The binder covers a mostly helical surface of small ribosomal subunit protein bS20 from Parachlamydiales, where a patch of leucines and aromatic rings lies beside a stretch rich in arginine and lysine.

Target sequence: MAKDKAGDKKAPVRRPQAQKRDIQNKKRRLINKSFLSSLRTTLKQFAAAVEKGDKEAITASLKESYSMLDKGAKRGILKLNAASRKKSRLTAQASAKLA

The starting design is a 79-residue minibinder that lays two helices against this surface.

Starting sequence: DDDEKELKKLLIELYFIIEDIKDNMEDAYEEFEEDIEEKGGGDEGEKAEKKQYRQLKKDMKKDMKKIRKKIIKLIKILQ

Predicted complex (target, then binder):
């Protein structure tokens, strides 16, 4: 029971070279992880609605899923880099859906 | 009817978008690994963060696989 008396001994928390770039990278990764976790939750709600056969819940959760996907794309969390081959593939997918 | 046609179109689209989400997660994880490797492997906090991200990616892939199966099941019901 009496191990680690960390509460009685405080070590100064000092980052010798407070690297703002490194901190921003960690913040970006946390935002990405938080977004993906939320997206997972929303998609699981959709799956539950499908299991129940509740058409209104299916539609609402699908709509929310698309809203989150759009936000992720606008924020750059869903990284749609404009490599010409990737861009051509996405365009073909959209055209197929519209056909 | 028109609402069912629209629902079916959205379900088909989501089925393929799930693959894009998986690809984006892989790319993000690879960028994370490259950033850590450039710094000589990262500190203990970054190592723990990497494990958490890998676990999220693993959980997402498992859940998305199940979700794609339910999408297919629902599309077949609407046909």
């Amino acid at each position: 029971m009496a191990k680690d008396k960390a509460g009685d001994k405080k070590a100064p928390v000092r980052r010798p070279q407070a690297q703002k770039r490194d901190i921003q990278n960690k913040k970006r990764r946390l935002i990405n992880k938080s977004f993906l976790s939320s997206l997972r939750t929303t998609l699981k709600q959709f799956a539950a609605a499908v299991e129940k056969g509740d058409k209104e819940a299916i539609t609402a959760s699908l709509k929310e899923s698309y809203s989150m996907l759009d936000k992720g794309a606008k924020r750059g969390i869903l990284k749609l880099n404009a490599a010409s081959r990737k861009k051509s593939r996405l365009t073909a997918q959209a055209s197929a859906k519209l056909a | 009817d028109d609402d069912e046609k629209e629902l079916k179109k959205l379900l088909i689209e989501l089925y393929f978008i799930i693959e894009d989400i998986k690809d984006n997660m892989e790319d993000a994880y690879e960028e994370f690994e490259e950033d850590i490797e450039e710094k000589g492997g990262g500190d203990e906090g970054e190592k723990a963060e990497k494990k958490q991200y890998r676990q999220l990616k693993k959980d997402m892939k498992k859940d998305m696989k199940k979700i794609r199966k339910k999408i297919i099941k629902l599309i077949k019901i609407l046909q």

Every structure and every effect on binding described here comes from computation, not experiment. Each design makes its swaps in the parent, the best binder so far, and is compared with it.

## Design 1

Binder L10 touches target L62 and Y66, F32 touches target R29, and D27 has no steady partner. Would you expect L to V at position 10, D to V at 27 and F to Y at 32 to help engagement?

Prediction: No, they should hinder it greatly. No reliable bound arrangement emerges, so contacts cannot identify the cause.

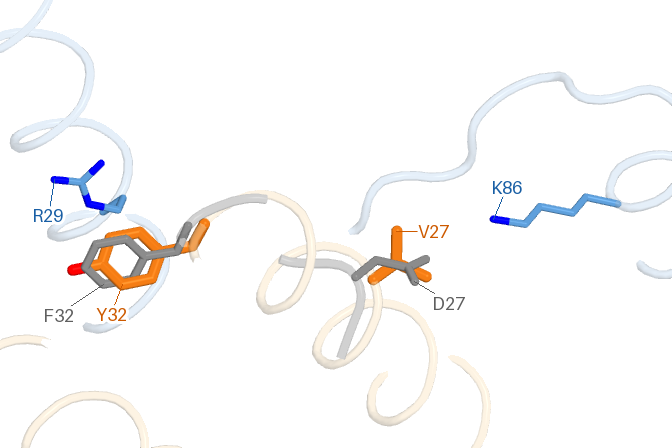
D to V at 27 and F to Y at 32 near target R29 and K86, with old side chains gray, new ones orange and target residues blue. In every panel, a dashed line is a polar contact in that particular model; the description keeps to bonds found in a majority of the models.

## Design 2

Binder E46 lies against target K26, near the like-charged D22, and E49 forms a salt bridge with target R29. What consequence do L to Y at position 10, E to W at 46 and E to Y at 49 have?

Prediction: Binding becomes much weaker, with no dependable pose. Crowding near target L62 and Y66, or lost charge attraction, could contribute.

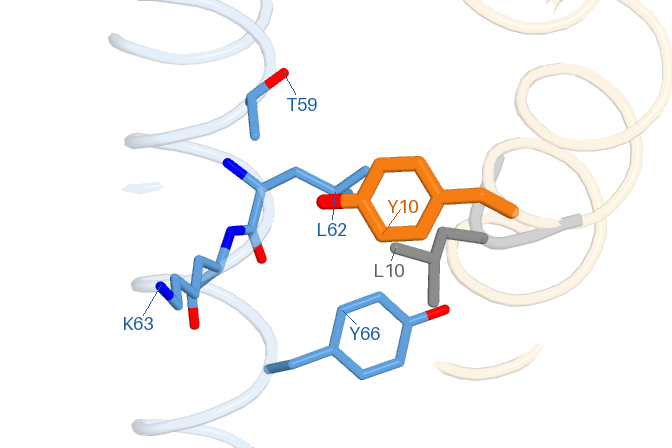
L to Y at 10, with target L62, K63 and Y66.

## Design 3

Binder M25 rests on target L36, while D35 pairs with target R29 but sits near D22. Could M to I at position 25 and D to E at 35 weaken the interaction?

Prediction: Unlikely; they should strengthen it, and this design becomes the parent. I25 keeps the L36 contact, and E35 touches target N25 and bridges to R28 and R29. Binder E31 and D63 gain salt bridges to target R28 and K44, respectively. Glutamate's extra carbon may bring its charge within better reach of the arginines, though neither swap is tested alone.

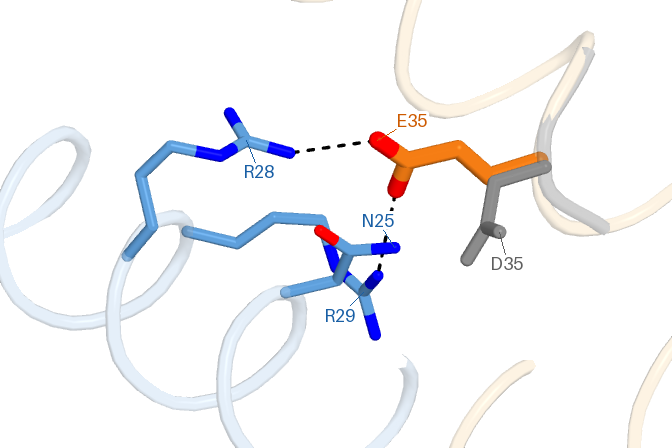
D to E at 35, with target N25, R28 and R29.

## Design 4

Binder E13 touches target Y66, F32 meets target R29, and L74 covers target V50 and I58. Up, down or flat: how do E to K at position 13, F to L at 32 and L to K at 74 affect binding?

Prediction: Sharply down. The binder shifts, putting K13 on target L62 and L32 on target R29 and N32. K74 still touches V50 and hydrogen-bonds to the backbone of target E51, but binder L10 and L11 lose target Y66 and F46. A charge at the nonpolar site around position 74 may be partly responsible.

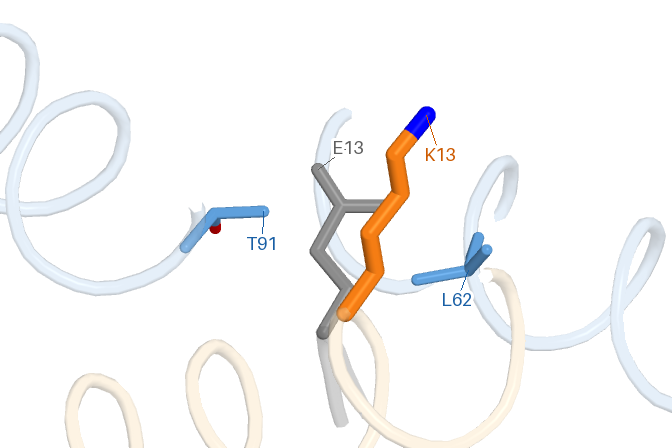
E to K at 13, with target L62 and T91.

## Design 5

Binder L14 nestles among target L43, F46 and Y66, while N24 touches target L78 and hydrogen-bonds to the K79 backbone. Would you expect L to F at position 14, N to D at 24 and F to Y at 32, beside target R29, to help?

Prediction: No, engagement should suffer badly, and no trustworthy complex appears. Phenylalanine may fit the leucine's space poorly, and aspartate lacks asparagine's side-chain hydrogen-bond donor.

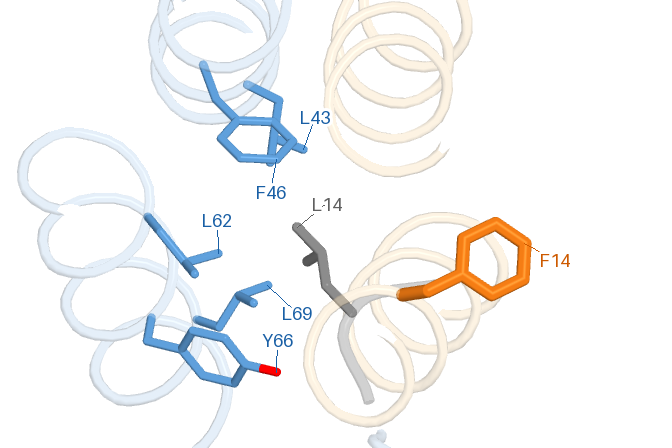
L to F at 14, with target L43, F46 and Y66.

## Design 6

Binder I12 has no lasting contact, whereas D20 touches target L80 and N81 and hydrogen-bonds to the latter's backbone. What follows from I to T at position 12 and D to A at 20?

Prediction: Binding becomes weaker. T12 stays unengaged, and A20 only grazes target L80 and A83. Binder E13 gains a salt bridge to target K87, but D63 loses its bridge to target K44. Alanine's methyl cannot accept a hydrogen bond, which may explain part of the decline.

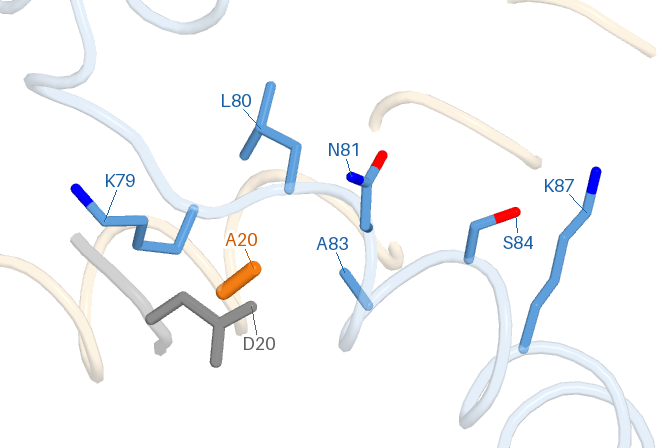
D to A at 20, with target L80, N81 and A83.

## Design 7

Binder L11 leans on target F46, and F32 on target R29. Could L to D at position 11 and F to M at 32 weaken the interaction?

Prediction: Yes, severely, and the binder cannot be placed with confidence. Burying aspartate against an aromatic ring is the likelier problem, since the charge would lose water without gaining a partner.

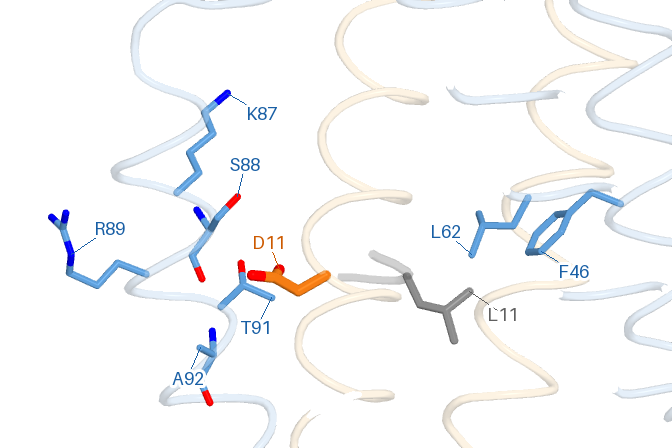
L to D at 11, with target F46 and L62.

## Design 8

Binder E49 pairs with target R29, D59 touches target R40, and D63 bridges to target R40 and K44. Does binding go up, down or stay flat with E to G at position 49, D to S at 59 and D to E at 63?

Prediction: Far down, with the pose unresolved. Removing acids opposite this basic surface probably costs attraction, and glycine may loosen the second helix.

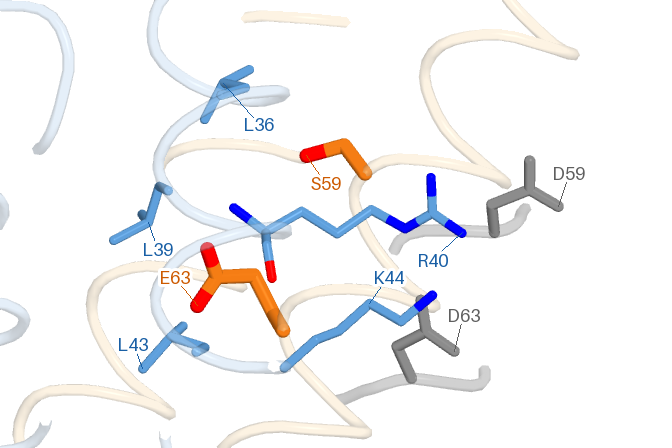
D to E at 63 and D to S at 59, with target R40 and K44.

## Design 9

Binder I67 sits on target L43 and F46, just beyond the acids facing target R40. Would you expect D to Q at position 59, D to E at 63 and I to F at 67 to aid engagement?

Prediction: No, they should hinder it greatly, leaving no credible pose. The ring may be too bulky. E63 also appears in design 8, so side-chain length there could matter even with charge preserved.

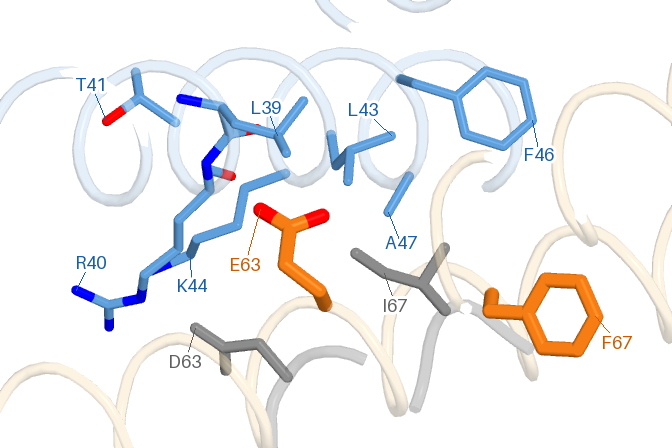
I to F at 67 and D to E at 63, with target R40, L43, K44 and F46.

## Design 10

Binder E46 forms a salt bridge with target K26, and I71 touches target F46. What consequence do E to T at position 46 and I to V at 71 have?

Prediction: Binding becomes much weaker. T46 finds no steady partner, although V71 still reaches F46. Binder L14 stops packing against target Y66, and E35 loses target R28. Small losses at both ends of the interface may add up.

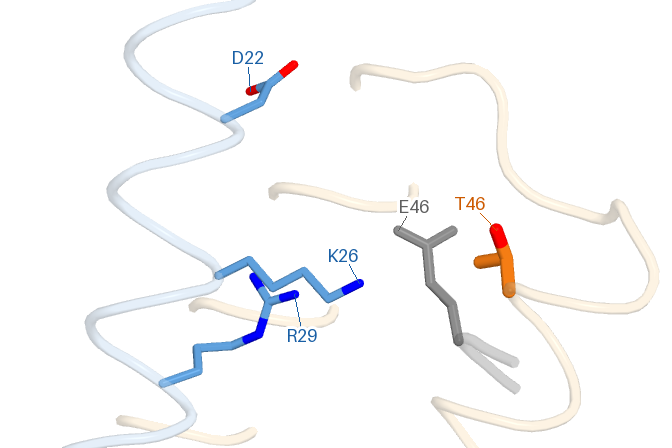
E to T at 46, with target D22, K26 and R29.

## Design 11

Binder I67 contacts target L43 and F46, while K70 lies across target A47 and pairs with E51. Could I to M at position 67 and K to V at 70 weaken the interaction?

Prediction: Yes, by a wide margin, and the bound arrangement is uncertain. Valine cannot keep the salt bridge, and flexible methionine may fit less snugly than isoleucine.

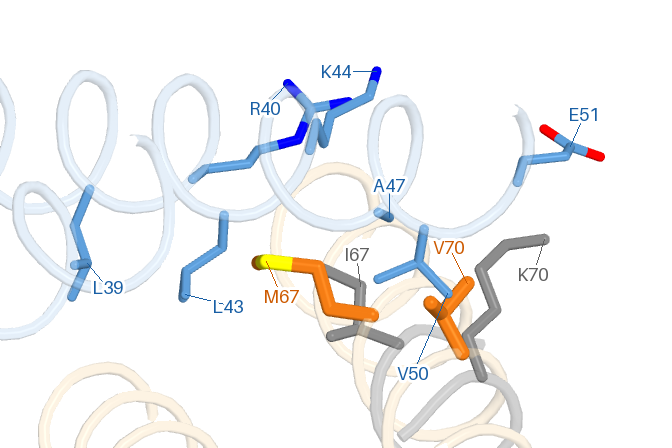
I to M at 67 and K to V at 70, with target L43, A47 and E51.

## Design 12

Binder I25 touches target L36, E31 pairs with target R28, and E35 with target R28 and R29. Up, down or flat: what do I to T at position 25, E to I at 31 and E to D at 35 do to binding?

Prediction: Steeply down, with no reliable structure to inspect. Removing one acid and shortening another plausibly loosens the hold on the arginines, while threonine offers L36 less nonpolar surface.

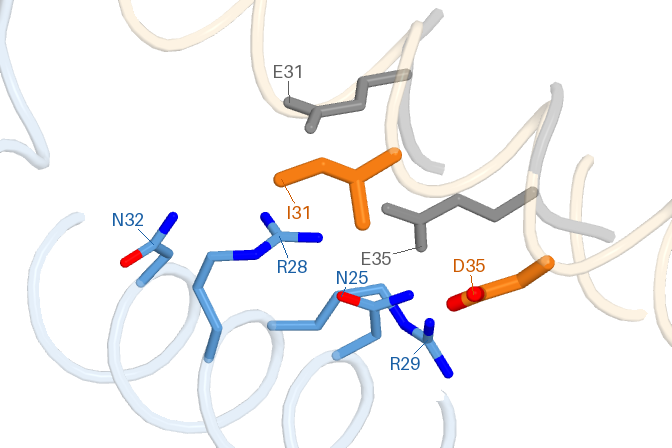
E to D at 35 and E to I at 31, with target N25, R28 and R29.

## Design 13

Binder L14 contacts target L43, F46 and Y66, while E31 and E35 share target R28. Would you expect L to A at position 14, E to S at 31 and E to D at 35 to help?

Prediction: No, engagement should fall greatly. In a shifted pose, A14 keeps only F46, S31 has no steady partner and D35 just brushes target R29. Binder L10 also leaves target L62 and Y66. Alanine probably underfills the nonpolar site, compounding the lost salt bridges.

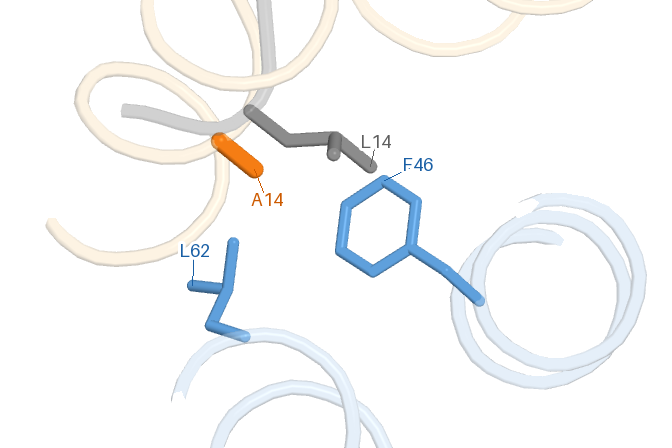
L to A at 14, with target F46 and L62.

## Design 14

Binder L14 and I71 both touch target F46, while I12 has no regular contact. How does binding respond to I to R at position 12, L to F at 14 and I to E at 71?

Prediction: It becomes much weaker. The binder moves, and F14 meets target L43, F46, L62 and S65 but not Y66. R12 and E71 make no steady contact, and the bridges to target R28 vanish. The larger ring may fit only by displacing the helix, and glutamate seems a poor partner for F46.

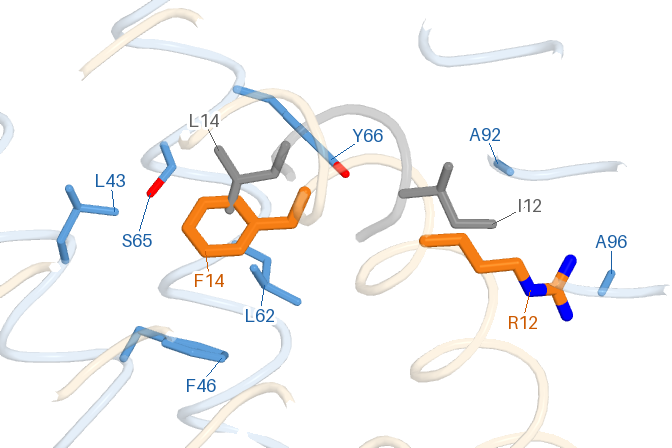
L to F at 14 and I to R at 12, with target L43, F46, L62 and S65.

## Design 15

Binder F16 lacks a steady partner, I25 rests on target L36, and E46 pairs with target K26. Could F to Y at position 16, I to P at 25 and E to D at 46 weaken the interaction?

Prediction: Yes, they likely do. P25 still touches L36, while Y16 and D46 are unengaged. The pose shifts, taking binder I21 off target L39 and L69, and N24 off target L78. Proline, which lacks a backbone hydrogen-bond donor, may distort the first helix.

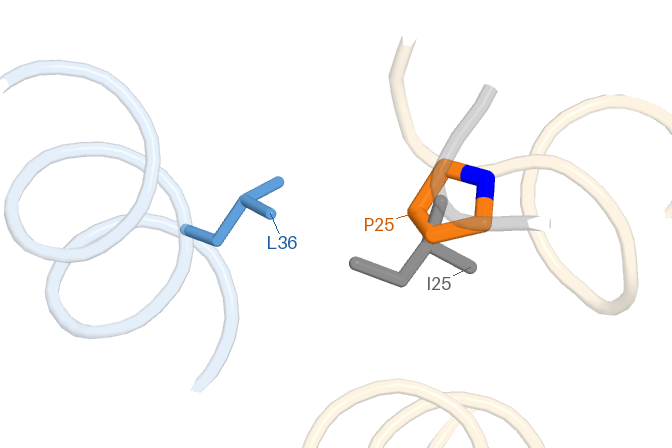
I to P at 25, with target L36.

## Design 16

Binder I25, E49 and I71 meet target L36, R29 and F46, respectively. Is binding up, down or flat after I to L at position 25, E to M at 49 and I to E at 71?

Prediction: Far down, without a convincing pose. The chemistry looks mismatched twice over: an arginine loses an acidic partner, and an aromatic ring is offered a charge.

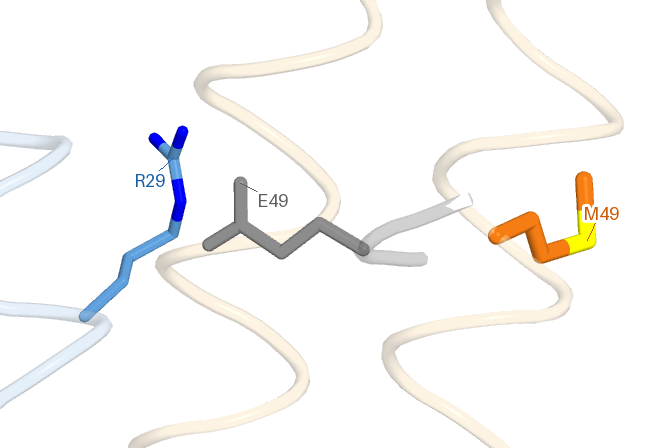
E to M at 49, with target R29.

## Design 17

Binder D20 hydrogen-bonds to the backbone of target N81, K39 pairs with target D22, and L74 touches target V50 and I58. Would you expect D to N at position 20, K to R at 39 and L to F at 74 to help?

Prediction: No, they should hinder engagement severely. With no dependable pose, contacts offer no explanation, though each new residue resembles the old in shape, charge or nonpolar character.

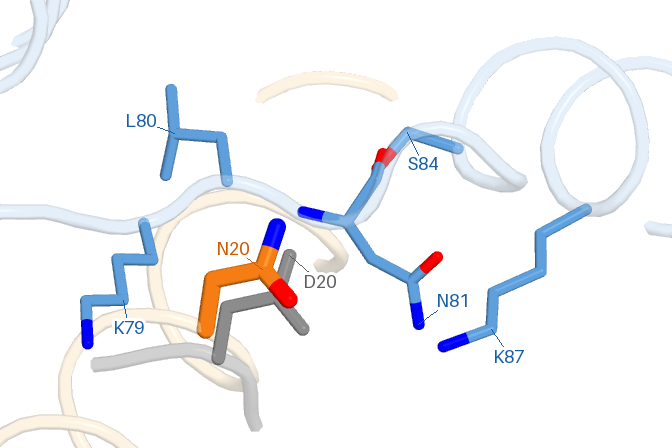
D to N at 20, with target K79, L80 and N81.

## Design 18

Binder E13 lies against target Y66, F16 has no steady contact, and L56 touches target K33. What consequence do E to R at position 13, F to N at 16 and L to F at 56 have?

Prediction: Binding becomes stronger, and this design becomes the parent. R13 keeps Y66, N16 skims target K87 and L90, and F56 spreads over target K33, L36 and S37. The ring's broader coverage may outweigh the loss of binder E35's bridge to target R28, but the swaps' separate contributions are unknown.

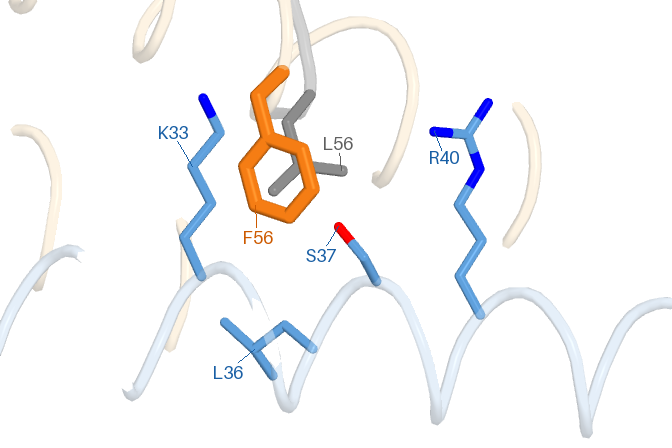
L to F at 56, with target K33, L36 and S37.

## Design 19

Binder L14 sits among target L43, F46 and Y66, D59 grazes target R40, and M64 contacts target R40 and L43. Could L to E at position 14, D to S at 59 and M to V at 64 weaken the interaction?

Prediction: Yes, greatly. E14 keeps the backbone hydrogen bond to Y66 but now touches target L62 and hydrogen-bonds to S65. S59 hydrogen-bonds to R40, and V64 loses steady contact. The new polar bonds apparently cannot repay the lost nonpolar packing.

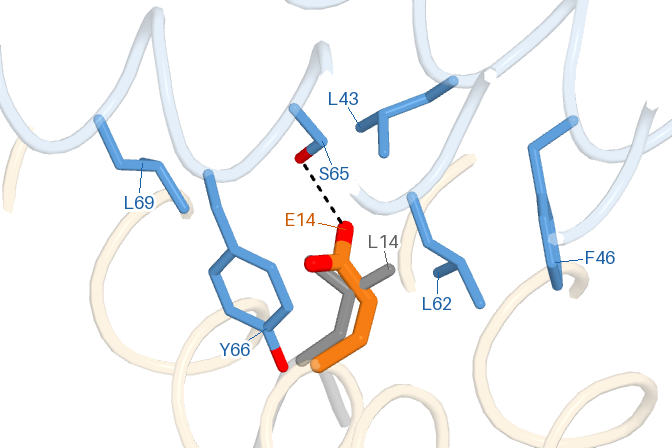
L to E at 14, with target L43, F46, L62, S65 and Y66.

## What does this target want from a binder?

Design 18 is the best overall, with predicted binding far better than the start. It carries M to I at position 25, D to E at 35, E to R at 13, F to N at 16 and L to F at 56.

Final sequence: DDDEKELKKLLIRLYNIIEDIKDNIEDAYEEFEEEIEEKGGGDEGEKAEKKQYRQFKKDMKKDMKKIRKKIIKLIKILQ

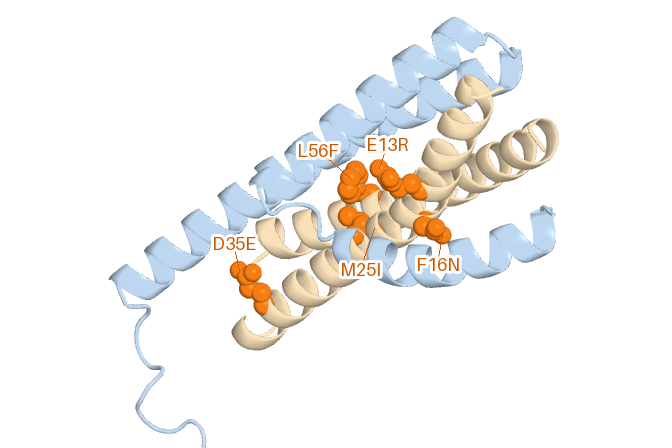
The final complex, with the target pale blue, the binder pale orange and side chains that differ from the start as orange spheres.

Because the swaps come in groups, preferences at single positions are inferences. The predictions favor leucines at binder positions 10, 11 and 14 against the target patch of L43, F46, L62 and Y66, extended by nonpolar side chains at 17, 21, 60, 64, 67, 71 and 74. Position 14 looks especially particular, as designs with smaller, larger or charged residues there all fare far worse. At 56, an aromatic ring appears to have room.

Around this core, the predictions favor glutamates at 35 and 49 facing target R29, aspartate at 63 near target R40 and K44, and lysines at 39 and 70 opposite target D22 and E51. They also favor keeping binder D20 and N24 beside the target stretch from L78 to N81. They disfavor designs that put charges at the nonpolar positions 11, 14, 71 or 74, strip acids from opposite the target's arginines, or place proline or glycine within the contacting helices.